Engineer: The target is a YkuD domain-containing protein from unclassified Cyanobacteriota.

Target sequence: MGMSYMLTFFMDLRPSNTLLEGRMILTKNGELIDIYRATSGSVGNQDRDDTDSKGRGAIPATMEVGLKNYWVETKAIPMPNKKGIEGNFYAIKPFTVSVGGVQRGDFGVHADANVPGSAGCIVLPPDGNGWKVFQERMRDISKEGVGRVPLQVVYW

Starting nanobody, numbered sequentially along the chain: EVQLVESGGGLVQPGGSLRLSCTASGMIFRILQMGWYRQAPGNQRELAATIFTGDETNYADSVKGRFTISRDKNTVYLQMNSLKPEDTAVYYCHLLYLDRSLNAEPYWGQGTQVTVSS

Analyst: Every structure and outcome here is a computer prediction, with no laboratory measurement behind it.

Engineer: I only have budget for variants predicted to improve binding. Does N58I qualify? The binder's N58, in CDR2, grazes target S4.

Analyst: It qualifies; predicted binding goes up. Isoleucine packs against S4, and binder L32, F52 and T53 add contacts, though binder Q33 loses a backbone hydrogen bond. The branched, nonpolar side chain probably fits this spot more snugly. This variant becomes the current lead.

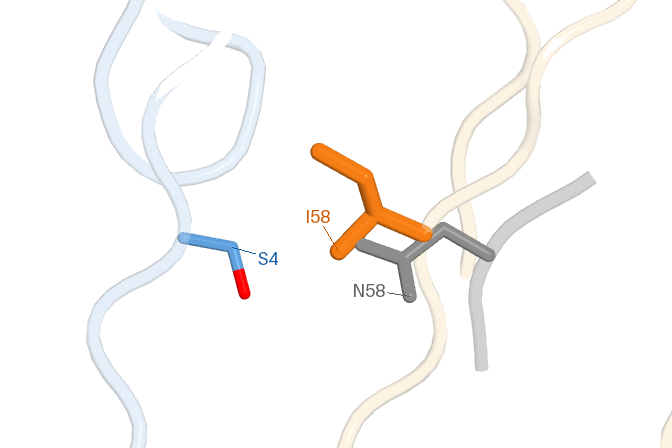
N58I beside target S4, with the old side chain gray, the new one orange and target residues blue. These views use one predicted model apiece and draw its polar contacts as dashes; a bond that most other predictions lack is treated as absent in the text.

Engineer: The binder's L102, in CDR3, rests against target R23. Label L102D as a predicted gain, loss or neutral.

Analyst: Loss. Aspartate still touches R23 but forms no salt bridge, and binder T53 loses target W156. Leucine may be better at covering the arginine's hydrocarbon stem.

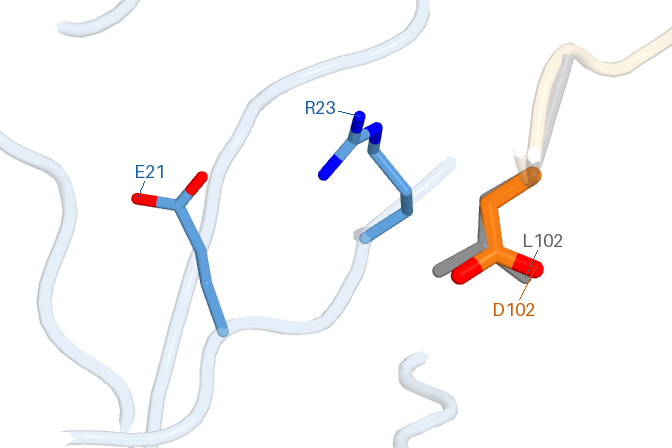
L102D with target E21 and R23.

Engineer: The binder's L32, in CDR1, contacts target F10, I25 and W156. Does L32P strengthen or weaken the modelled complex?

Analyst: Weakens it. Proline keeps only F10, the nanobody shifts, and binder Y37 loses its hydrogen bond to the backbone of target N29. Proline's short reach and constrained backbone may both contribute.

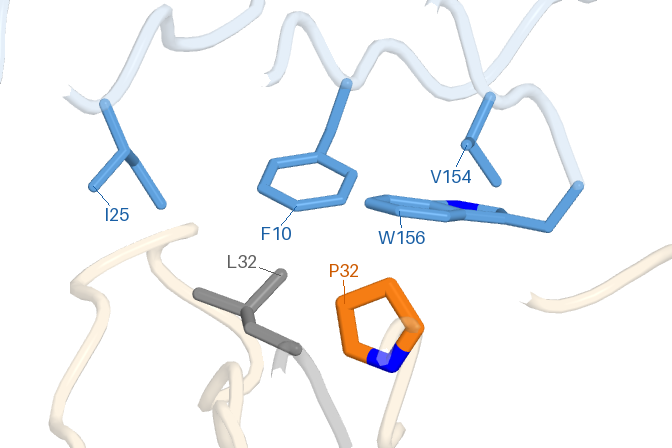
L32P with target F10, I25, V154 and W156.

Engineer: Back at binder L102, which lies against target R23, is L102R worth funding for better binding?

Analyst: No; predicted binding falls sharply. Arginine only brushes target D12 and R23. With both charges faring worse than leucine, nonpolar packing seems to matter, and repulsion from R23 could explain the larger drop.

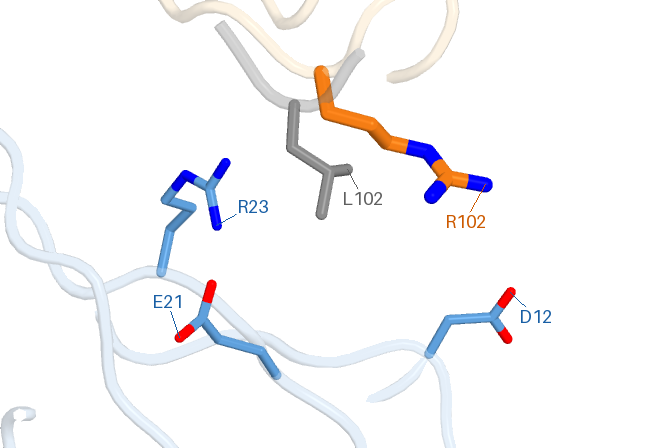
L102R with target D12, E21 and R23.

Engineer: The binder's F52, in CDR2, sits against target M6 and T27. Is F52S a gain, a loss or neutral?

Analyst: A predicted loss. Serine has no lasting target contact, and binder L32 and T53 lose target W156. Binder Q33 and Y37 gain hydrogen bonds to the backbone of target G30, but these apparently cannot replace the ring's packing.

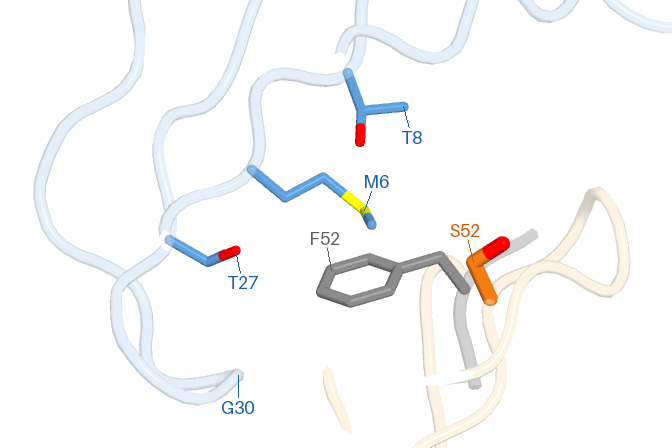
F52S with target M6, T8, T27 and G30.

Engineer: The binder's L98, in CDR3, touches target F10 and W156. Does L98F strengthen or weaken the complex?

Analyst: Neither, in the prediction. Phenylalanine keeps F10 and reaches target R23 and I25, while both it and binder L32 lose W156. It looks like an even trade of packing partners, and the current lead keeps leucine.

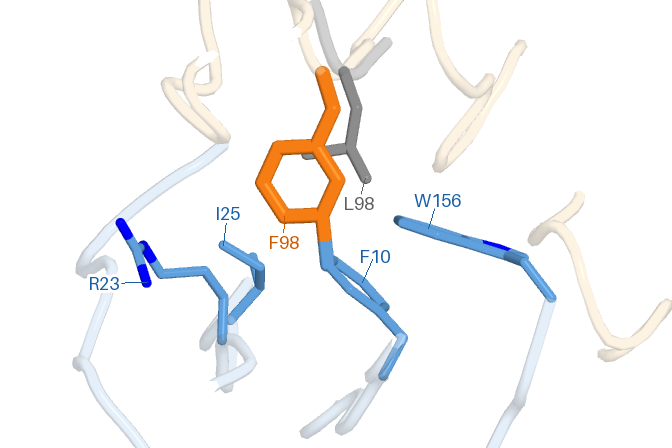
L98F with target F10, R23, I25 and W156.

Engineer: The binder's A104, in CDR3, lightly touches target L32 and I35. Does A104W earn a place in the budget?

Analyst: It doesn't; predicted binding drops steeply. The nanobody has no reliable placement, so there are no new contacts to interpret. Tryptophan may simply be too large for this space.

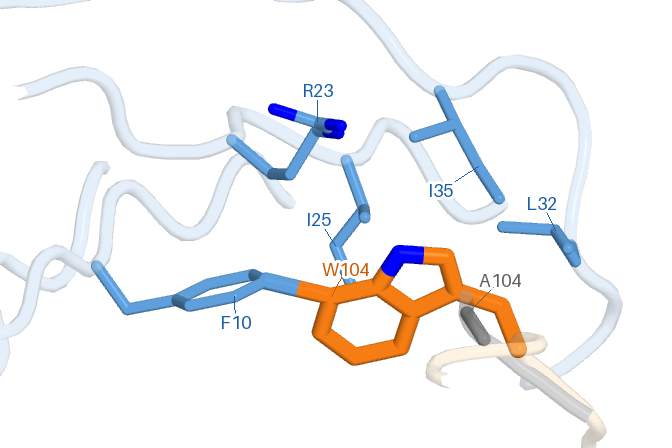
A104W with target F10, R23, I25, L32 and I35.

Engineer: The binder's L96, also in CDR3, leans on target L32. How would you label L96Q?

Analyst: A large predicted loss. Here too, the way the nanobody docks becomes uncertain. A polar amide is plausibly a poor partner for the target's leucine.

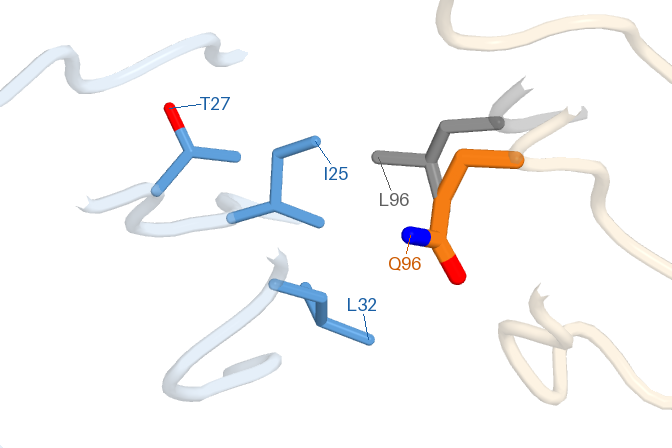
L96Q with target I25, T27 and L32.

Engineer: Does L96M, replacing that same leucine against target L32, strengthen or weaken the complex?

Analyst: It is predicted to weaken it, though less than glutamine. Methionine keeps the contact and hydrogen bonds appear elsewhere, but binder L32 loses target I25 and binder F52 loses target T27. The position seems to favor leucine's branched shape as well as its nonpolar character.

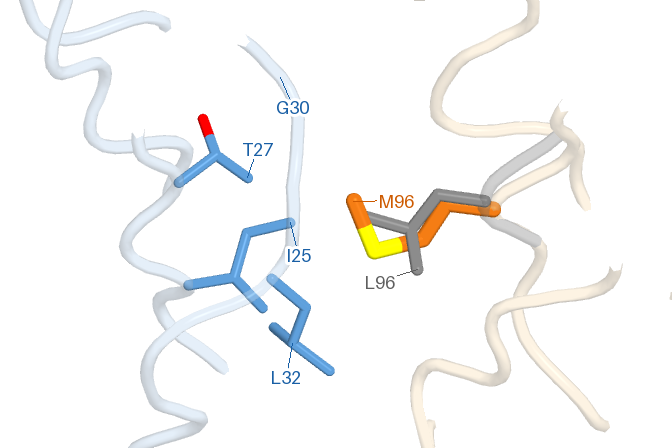
L96M with target I25, T27, G30 and L32.

Engineer: The binder's D55, in CDR2, has no consistent target contact. Does D55E qualify as an improvement?

Analyst: It doesn't; predicted binding is flat. Glutamate just reaches target Q152, probably too lightly to matter. Aspartate stays.

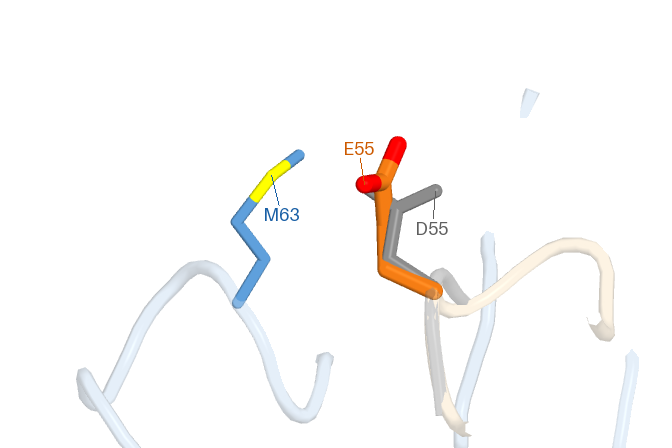
D55E with target M63.

Engineer: The binder's F29, in CDR1, also lacks a stable target contact. Label F29Y as gain, loss or neutral.

Analyst: A predicted gain. Tyrosine grazes target D12, while binder F52 picks up target G30 and binder E56 loses target Q152. The added hydroxyl could suit the aspartate, although so light a contact does not fully explain the result. The current lead now carries N58I and F29Y.

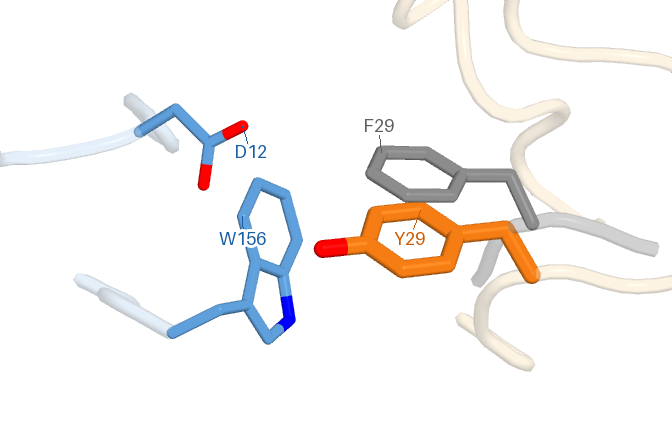
F29Y with target D12 and W156.

Engineer: The binder's T53, in CDR2, presses on target V154. Does T53I strengthen or weaken the complex?

Analyst: Weakens it, by prediction. Isoleucine touches both V154 and target W156, while binder F52 loses target G30. The contacts offer no clear explanation; threonine's hydroxyl or smaller size may matter.

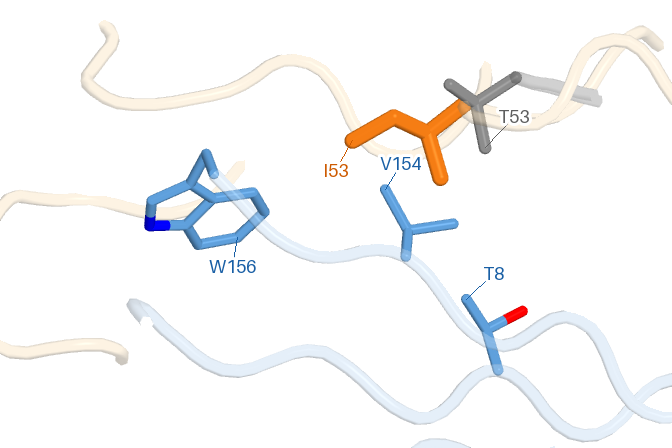
T53I with target T8, V154 and W156.

Engineer: Returning to binder L98 and its contacts with target F10 and W156, does L98Q merit the budget?

Analyst: No; predicted binding is much lower. Glutamine only skims target F10 and R23, and binder W108 loses target E31. Since phenylalanine is tolerated here, this aromatic patch probably needs a hydrophobic partner.

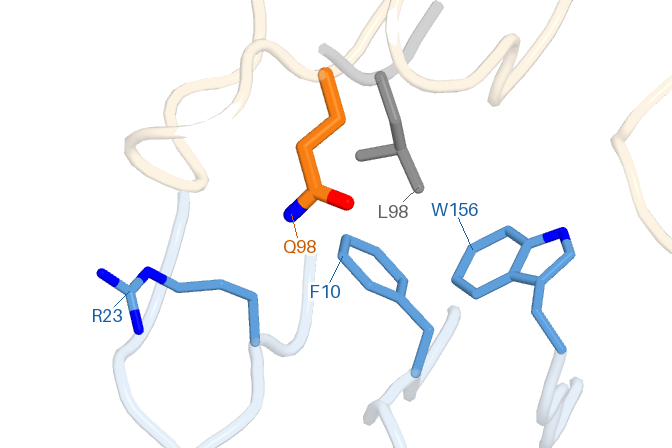
L98Q with target F10, R23 and W156.

Engineer: In the current lead, binder L32 contacts target F10 and I25. What label does L32E get?

Analyst: Neutral, as modelled. Glutamate keeps both contacts and hydrogen-bonds to target T8. Binder R30 gains a salt bridge with target D12, while binder F52 and W108 each lose a contact. Unlike proline, glutamate may be long and flexible enough to preserve the packing while finding a polar partner. Leucine stays.

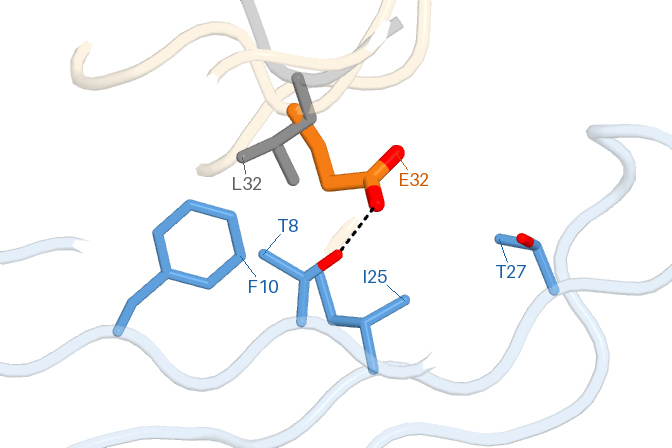
L32E with target T8, F10, I25 and T27.

Engineer: The binder's Q33, in CDR1, lies against target G30. Does Q33N strengthen or weaken the complex?

Analyst: It is predicted to strengthen it. Asparagine hydrogen-bonds to the G30 backbone. Binder E56 gains target N69 and Q152, and binder A104 settles against target L32, though binder F52 loses G30. The shorter side chain likely places its amide better. This mutation joins the current lead.

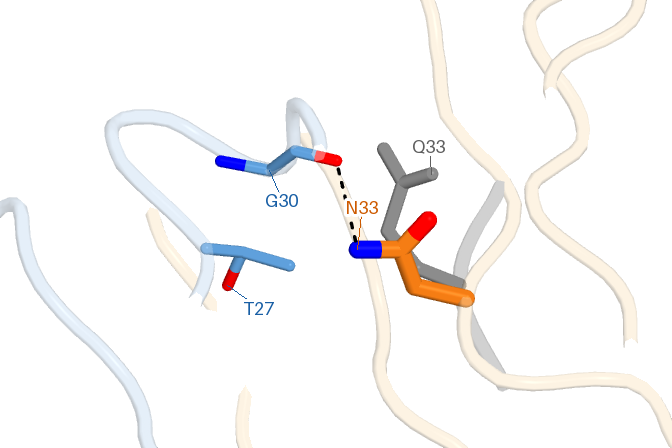
Q33N with target T27 and G30.

Engineer: Which design is best overall?

Analyst: The one combining N58I, F29Y and Q33N. It has a confidently modelled interface and is predicted to bind far better than the starting nanobody.

Its sequence is: EVQLVESGGGLVQPGGSLRLSCTASGMIYRILNMGWYRQAPGNQRELAATIFTGDETIYADSVKGRFTISRDKNTVYLQMNSLKPEDTAVYYCHLLYLDRSLNAEPYWGQGTQVTVSS

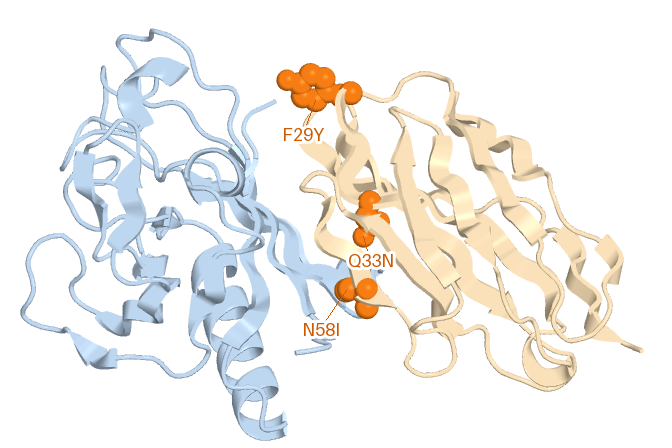
The final complex, with the target pale blue, the binder pale orange and side chains that differ from the start as orange spheres.

Engineer: What does this target want from a binder?

Analyst: The predictions favor hydrophobic packing across its strands. On the binder, that means leucine at 96 against target L32, leucine or phenylalanine at 98 against target F10, leucine at 102 against target R23, and phenylalanine at 52 against target M6 and T27. Binder position 32 accepts leucine or glutamate beside target I25, and isoleucine suits 58, by target S4.

Well-placed polar groups complete the final model. Binder Y29 hydrogen-bonds to target D12, which also forms a salt bridge with binder R30. Binder N33 and Y37 bond to the backbone of target G30 and N29, respectively, and binder T53 bonds to target W156.

The predictions argue against glutamine at binder 96 or 98, methionine at 96, either charge at 102, tryptophan at 104, proline at 32, serine at 52 and isoleucine at 53. They favor keeping the packing intact, since extra hydrogen bonds also appear in several variants expected to bind worse.